# Antibody variants against an Armatimonas BON domain-containing protein

Target, the BON domain-containing protein from Armatimonas: MEANKHLAQKSLAAKSIEEKLKNNRTLRDVRREMGKFCLDCTKITLSIRRGTLTIFGKFAPLSGNESIFSDELKALTRALQGMAEVDKVIFQ

Starting antibody Fv, numbered sequentially along each chain: VH: QVQLVQSGAEVKKPGASVKVSCKASGYIFDLSHINWMRQAPGQGLEWMGWIFPLLGDTTYADKFQGRVTFTLDTSISTAYMELSRLRSDDTAVYYCAREYDPPNVIPLFDIWGQGTLVTVSS VL: DVVMTQSPLSLPVTLGQPASISCRSSQSLLDDGGINYLHWYLQKPGQSPQLLIYEVSNRFSGVPDRFSGSGSGTDFTLKISRVEAEDVGVYYCMQTFEEPPTFGQGTKLEIK

Backbone model:
Amino acid sequence: MEANKHLAQKSLAAKSIEEKLKNNRTLRDVRREMGKFCLDCTKITLSIRRGTLTIFGKFAPLSGNESIFSDELKALTRALQGMAEVDKVIFQ
Amino acid sequence: QVQLVQSGAEVKKPGASVKVSCKASGYIFDLSHINWMRQAPGQGLEWMGWIFPLLGDTTYADKFQGRVTFTLDTSISTAYMELSRLRSDDTAVYYCAREYDPPNVIPLFDIWGQGTLVTVSS
Amino acid sequence: DVVMTQSPLSLPVTLGQPASISCRSSQSLLDDGGINYLHWYLQKPGQSPQLLIYEVSNRFSGVPDRFSGSGSGTDFTLKISRVEAEDVGVYYCMQTFEEPPTFGQGTKLEIK
């Protein structure tokens, strides 16, 4: 009983660290993907949990690119949903 | 004020189709998923799927795959649910609901439409 | 699909008395980060459902503090410390750990 409890605690802690590392890699990949689009992402904060990417804040058009803003936002969102670790994108 | 307003009650015969509308106001329609649920008389709630207005993509619960279709008219901030080949056990109140995104990235349904009763009887 | 089982299905309560509703899931709703994806809704007579509690124990905006939730893994409880007339309705637990989100069958709370 005690040994099984101890092993379970170590396994859970190791899984938690692995999940955090995986999430950090995914968020770096998301930031790289965002950089491919004509969007001002400077006010954006990101979170990922269980394949759900949450985007906090508002994108702005880059100066001189206001007319393509909607298309760029749609294209980015589609690209993010296509990433292996991203199942769903939610805006806040 | 955030609000979802649904179309009125309908009476249908078996084999027919029904299309329920859900008009949104008070928020950015494109950015929130719209989920559909139903509730048979005296029964619990059952999830049918969602539509994401920004991209137009959908997910349907397996039980309804092939019979349900979600569509949009973004010019009037309206989502639609169409259920075909109706059976008597499709008699239910149908709800649309907005996904609410608190800081912890889980889909919650904070604003619901008033419900649309669909009665299927011969 | 995750099966959600509520008990009791009918809950007559005297005004001012406590009430307790149980919800069990067919699998754990606890993720690696310590979050349980279990939520409670109230459907008052003639109304659509309204969010009451999310992630086991967080009260949604405007929900009185007489409502509290507890539990973890597969066993969850909603408590009302002192039932008021406005608490009448059907209570649903819902999980969002896996798609499809699924609801319990409901607990009808009535004043006796």

All structures and binding changes here are computed predictions, not measurements.

## Variant 1

Problem: Heavy-chain His33 rests against target Lys88, while light-chain Phe97 contacts target Arg50 through packing and a backbone hydrogen bond. What happens to binding with heavy-chain p.His33Gln / light-chain p.Phe97Leu?

Solution: It is predicted to fall sharply, so the starting design remains the parent. No reliable complex emerges. One or both rings may be needed to support these long, basic target side chains.

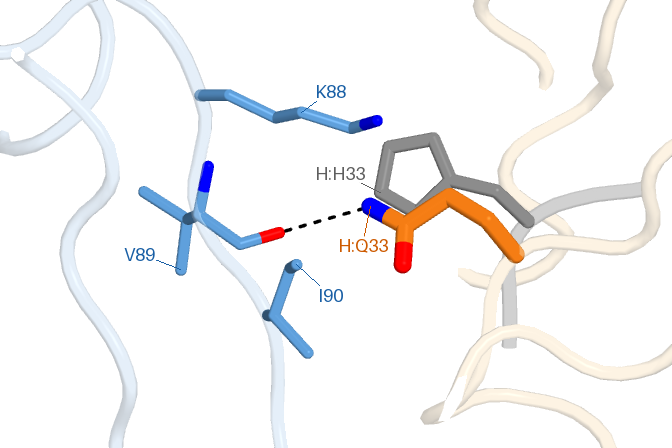
Heavy-chain p.His33Gln (old side chain gray, new orange) near target Lys88, Val89 and Ile90 (blue). The close-ups each come from a single predicted structure, whose polar contacts are dashed; only those that persist from model to model count as bonds in the text.

## Variant 2

Problem: Heavy-chain Val105 grazes target Arg49, and light-chain Asp32 sits near the similarly charged target Glu19. Does heavy-chain p.Val105Ser / light-chain p.Asp32Ile outperform the parent?

Solution: No, it is predicted to underperform badly. Removing a repulsion sounds helpful, but without a dependable bound structure the loss goes unexplained.

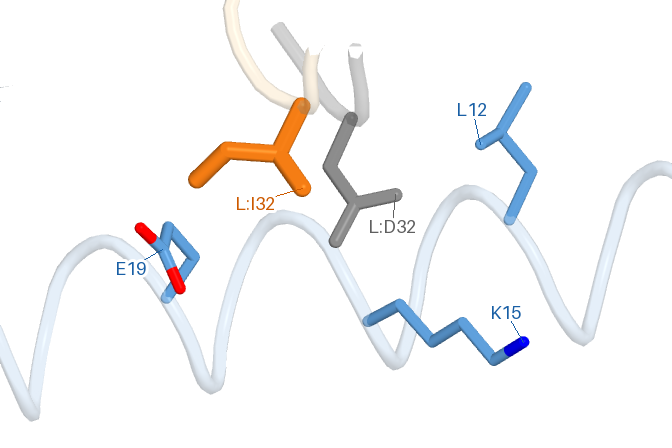
Light-chain p.Asp32Ile, overlaid on the parent's pose, near target Leu12, Lys15 and Glu19.

## Variant 3

Problem: Light-chain Asp32 neighbors target Glu19, and light-chain Tyr37 lies against target Arg50. Does light-chain p.Asp32Glu / p.Tyr37Phe strengthen binding?

Solution: No, predicted binding stays roughly where it was, and the parent stands. Glutamate preserves the repulsion, while phenylalanine touches target Arg49 as well as Arg50. Conserving charge and ring probably leaves the chemistry little changed.

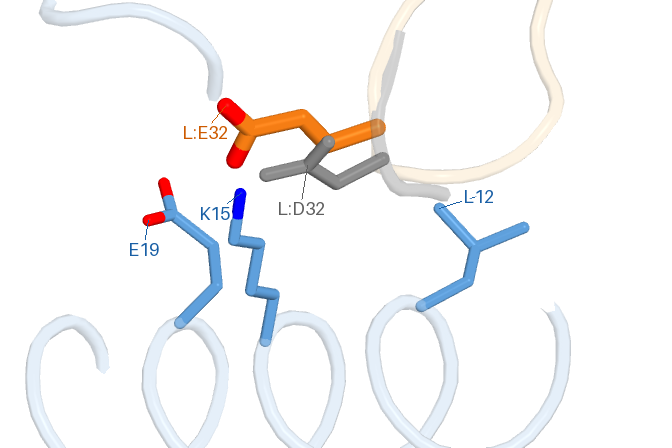
Light-chain p.Asp32Glu near target Leu12, Lys15 and Glu19.

## Variant 4

Problem: Heavy-chain Asp101, in CDR-H3, contacts target Ile90 and Gln92, with a backbone hydrogen bond to the latter. How would you rate p.Asp101Val?

Solution: Highly beneficial, by prediction, and this becomes the parent. Valine keeps those interactions and adds target Thr54. A nonpolar side chain probably suits this strand surface better than a carboxylate, which is costly to shield from water.

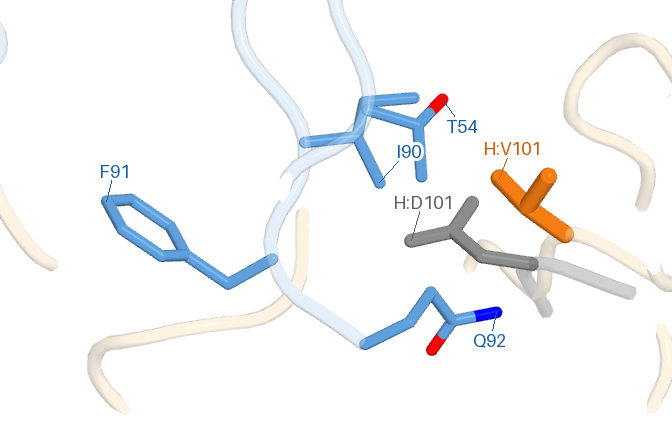
Heavy-chain p.Asp101Val near target Thr54, Ile90 and Gln92.

## Variant 5

Problem: Heavy-chain Asp57 hydrogen-bonds to target Gln81. Light-chain Asp31 forms a salt bridge with target Arg49 and touches Arg50. What happens with heavy-chain p.Asp57Asn / light-chain p.Asp31Ser?

Solution: Predicted binding drops steeply, and the antibody cannot be placed with confidence. Both mutations remove negative charge facing a largely basic site, so either could be responsible.

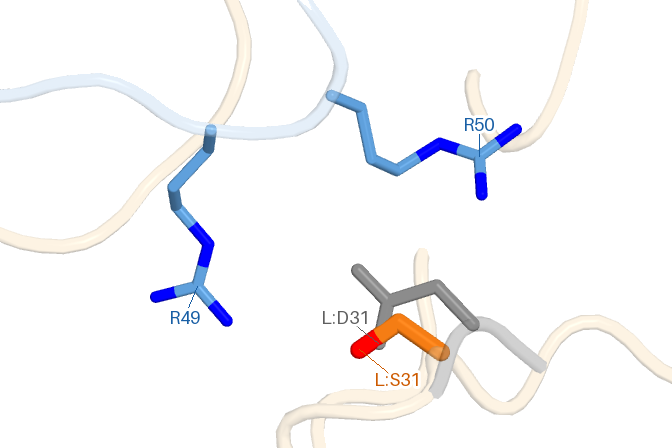
Light-chain p.Asp31Ser near target Arg49 and Arg50.

## Variant 6

Problem: Heavy-chain Leu55, in CDR-H2, lies across Lys74, Thr77 and Arg78 of a target helix. Is it correct that p.Leu55Thr outperforms the parent?

Solution: No, it is predicted to underperform by a wide margin. Threonine keeps target Thr77 and Arg78 and gains a backbone hydrogen bond to Arg78, but loses Lys74. Its hydroxyl may be unwelcome against the hydrocarbon parts of these side chains.

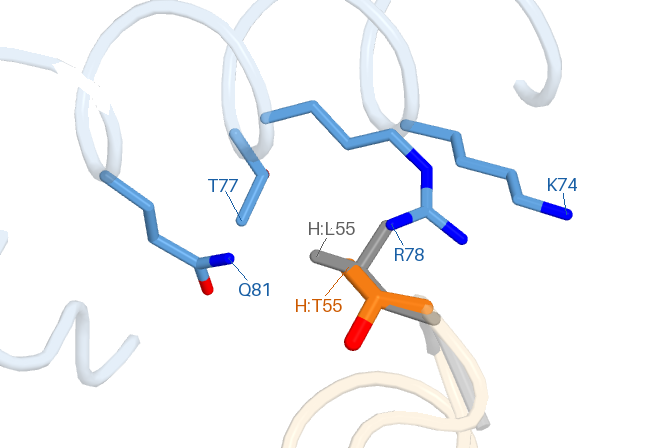
Heavy-chain p.Leu55Thr near target Lys74, Thr77 and Arg78.

## Variant 7

Problem: At that same helix contact, does heavy-chain p.Leu55Val strengthen the antibody's hold?

Solution: No, computed binding is about level, and leucine stays. Valine makes the same contacts as threonine and also loses target Lys74. Because the two have similar shapes, polarity probably explains threonine's penalty better than shorter reach does.

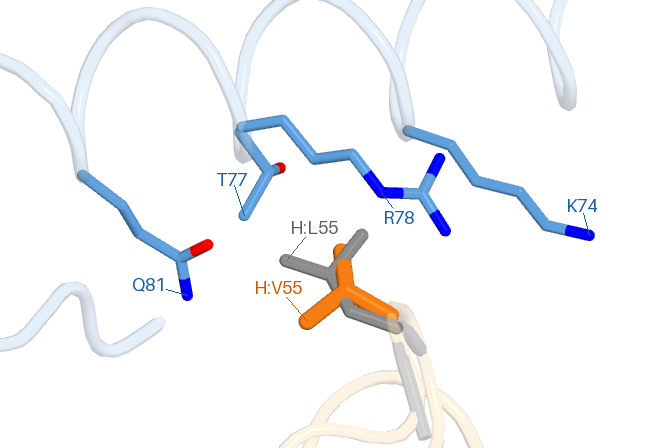
Heavy-chain p.Leu55Val near target Lys74, Thr77 and Arg78.

## Variant 8

Problem: Heavy-chain Leu54 nestles against target Lys74, Thr77 and Phe91, and light-chain Tyr37 against target Arg50. How would you rate heavy-chain p.Leu54Phe / light-chain p.Tyr37Phe?

Solution: Harmful, according to the prediction. The new rings add target Leu73 and Arg49 respectively, but heavy-chain Phe52 loses target Thr77. Variant 3 tolerates the light-chain mutation, so crowding by heavy-chain Phe54 is plausible, though not tested alone.

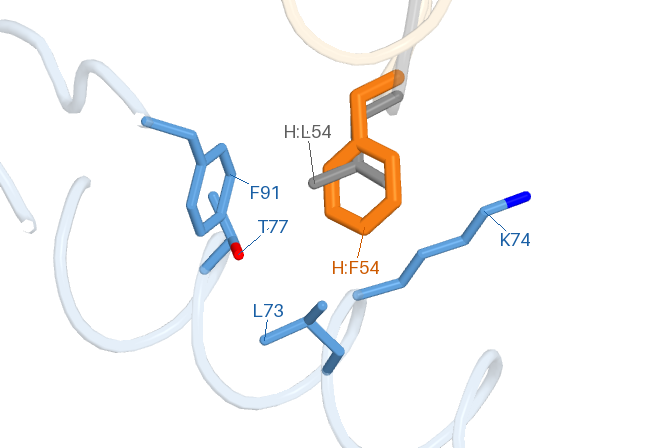
Heavy-chain p.Leu54Phe near target Leu73, Lys74, Thr77 and Phe91.

## Variant 9

Problem: Heavy-chain Ile106, in CDR-H3, only brushes target Arg49. What happens with p.Ile106Val?

Solution: Binding is expected to stay put, and the parent is kept. The contact remains marginal, which may explain the tolerance. Target Gln92 gains packing from heavy-chain Tyr100 but loses its backbone hydrogen bond with heavy-chain Val101.

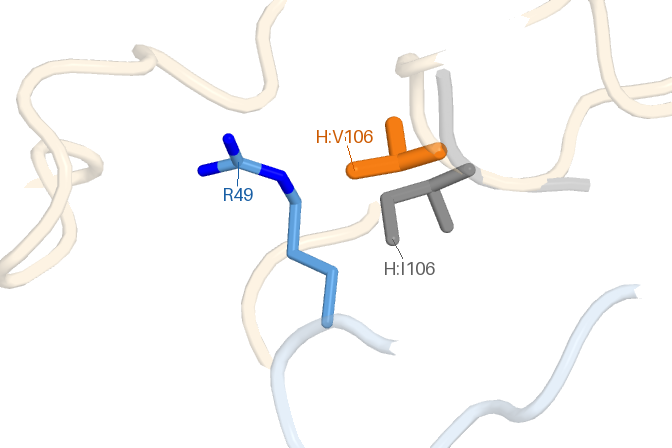
Heavy-chain p.Ile106Val near target Arg49.

## Variant 10

Problem: Heavy-chain Tyr100 skims target Gln92, while heavy-chain Val101 contacts target Thr54, Ile90 and Gln92. Is it correct that p.Tyr100Ala / p.Val101His outperforms the parent?

Solution: Yes, it is predicted to bind better, and both mutations carry forward. Alanine makes no lasting contact, while histidine retains only packing against target Ile90 and the backbone hydrogen bond to Gln92. These contacts do not explain the gain.

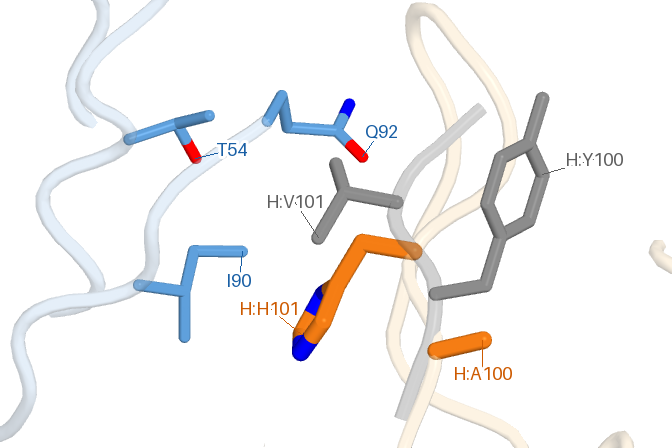
Heavy-chain p.Tyr100Ala / p.Val101His near target Thr54, Ile90 and Gln92.

## Variant 11

Problem: Heavy-chain Ala100 has no stable target partner, and light-chain Gly33 scarcely reaches target Arg49. Does heavy-chain p.Ala100Tyr / light-chain p.Gly33Glu strengthen binding?

Solution: No, modelled binding hardly moves, and neither is kept. Tyrosine finds no steady partner either, while glutamate forms a salt bridge with target Arg49. The cost of shedding water may cancel that attraction, or the mutations may offset each other.

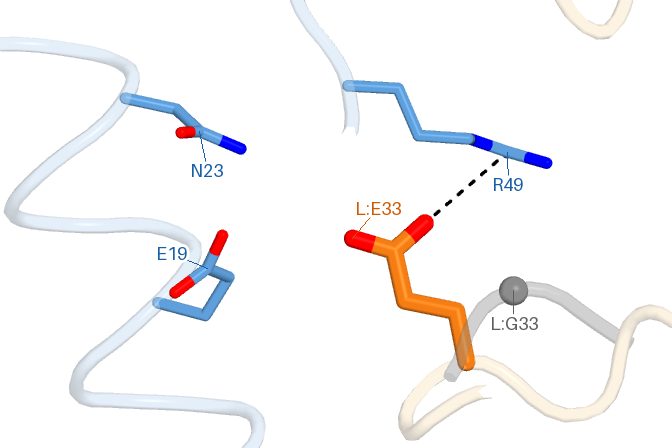
Light-chain p.Gly33Glu near target Glu19, Asn23 and Arg49.

## Variant 12

Problem: Heavy-chain His33 and light-chain Phe97 meet target Lys88 and Arg50 respectively. How would you rate heavy-chain p.His33Glu / light-chain p.Phe97His?

Solution: Very harmful, the prediction says, with no trustworthy bound arrangement. Although glutamate could pair with lysine, shape and packing may matter more at one or both positions, consistent with variant 1.

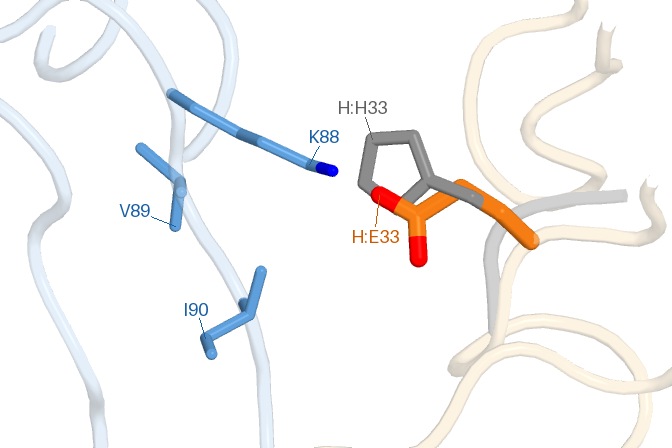
Heavy-chain p.His33Glu near target Lys88, Val89 and Ile90.

## Variant 13

Problem: Heavy-chain Trp50 leans on target Lys88, whereas heavy-chain Pro103 makes no persistent contact. What happens with p.Trp50Asp / p.Pro103Thr?

Solution: Predicted binding goes down. Aspartate hardly reaches the lysine and threonine stays unengaged, although heavy-chain Val105 now meets target Arg49. Losing the broad aromatic face, proline's loop rigidity, or both may account for the decline.

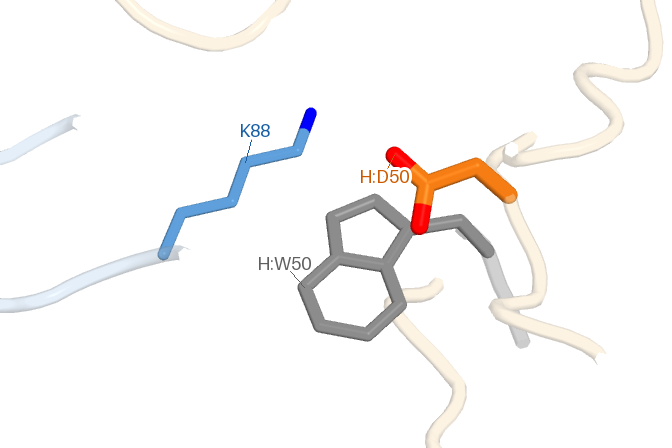
Heavy-chain p.Trp50Asp near target Lys88.

## Variant 14

Problem: Heavy-chain His101 touches target Ile90 and has a backbone hydrogen bond to target Gln92. Heavy-chain Val105 has no consistent contact. Does p.His101Val / p.Val105Gly outperform the parent?

Solution: Yes, predicted binding improves, and both are adopted. Valine keeps the hydrogen bond and packs against target Phe56 and Gln92. Glycine holds no contact but may let the loop settle differently; the two effects cannot be separated.

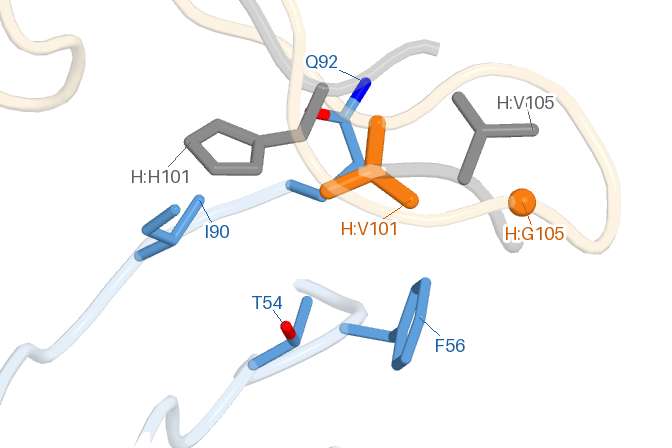
Heavy-chain p.His101Val / p.Val105Gly near target Phe56, Ile90 and Gln92.

## Variant 15

Problem: Heavy-chain Phe52 covers target Thr77 and Phe91, and heavy-chain Leu55 spans target Lys74, Thr77 and Arg78. Does p.Phe52Asn / p.Leu55Asp strengthen binding?

Solution: No, predicted binding gets much weaker, and no convincing complex forms. Two polar replacements probably disrupt the hydrophobic patch, echoing variant 6.

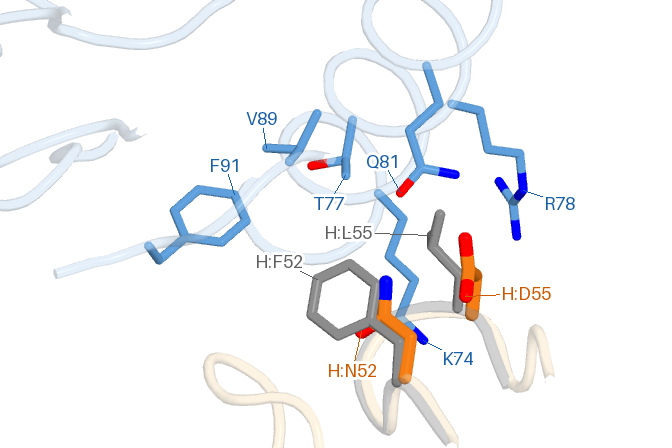
Heavy-chain p.Phe52Asn / p.Leu55Asp, overlaid on the parent's pose, near target Lys74, Thr77, Arg78 and Phe91.

## What the predictions favor

Variant 14 ranks highest, with predicted binding far better than the starting design's. It carries heavy-chain p.Tyr100Ala / p.Asp101Val / p.Val105Gly and an unchanged light chain.

Final sequence: VH: QVQLVQSGAEVKKPGASVKVSCKASGYIFDLSHINWMRQAPGQGLEWMGWIFPLLGDTTYADKFQGRVTFTLDTSISTAYMELSRLRSDDTAVYYCAREAVPPNGIPLFDIWGQGTLVTVSS VL: DVVMTQSPLSLPVTLGQPASISCRSSQSLLDDGGINYLHWYLQKPGQSPQLLIYEVSNRFSGVPDRFSGSGSGTDFTLKISRVEAEDVGVYYCMQTFEEPPTFGQGTKLEIK

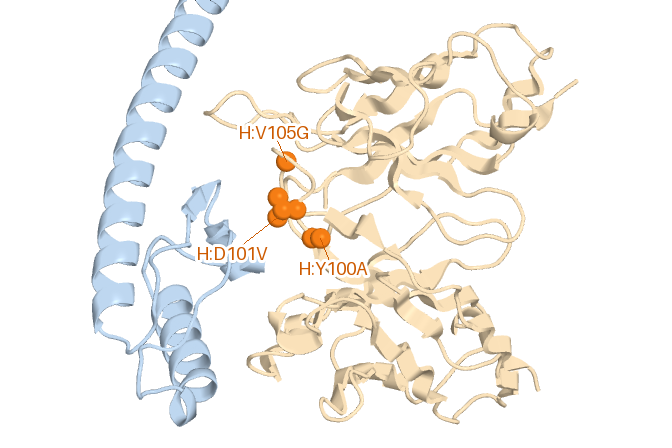
The final complex, with the target pale blue, the antibody pale orange and side chains differing from the start as orange spheres.

Against the target strands around Ile90 and Gln92, the predictions favor an uncharged residue at heavy-chain 101, with valine best supported. Small residues at heavy-chain 100 and 105 accompany gains, though neither is tested alone.

Target Lys74, Thr77, Arg78 and Phe91 appear to want hydrophobic partners: heavy-chain Phe52, Leu54, and leucine or valine at 55. Avoid polarity there, and be wary of extra bulk at heavy-chain 54.

Elsewhere, paired mutations suggest keeping the existing rings and acids. Heavy-chain His33 and Trp50 meet target Lys88, which also forms a salt bridge with heavy-chain Glu99, while heavy-chain Asp57 engages target Gln81. Light-chain Asp31 pairs with target Arg49, and light-chain Tyr37 and Phe97 support target Arg50. Avoid trading packing residues for acids merely because the target surface is basic.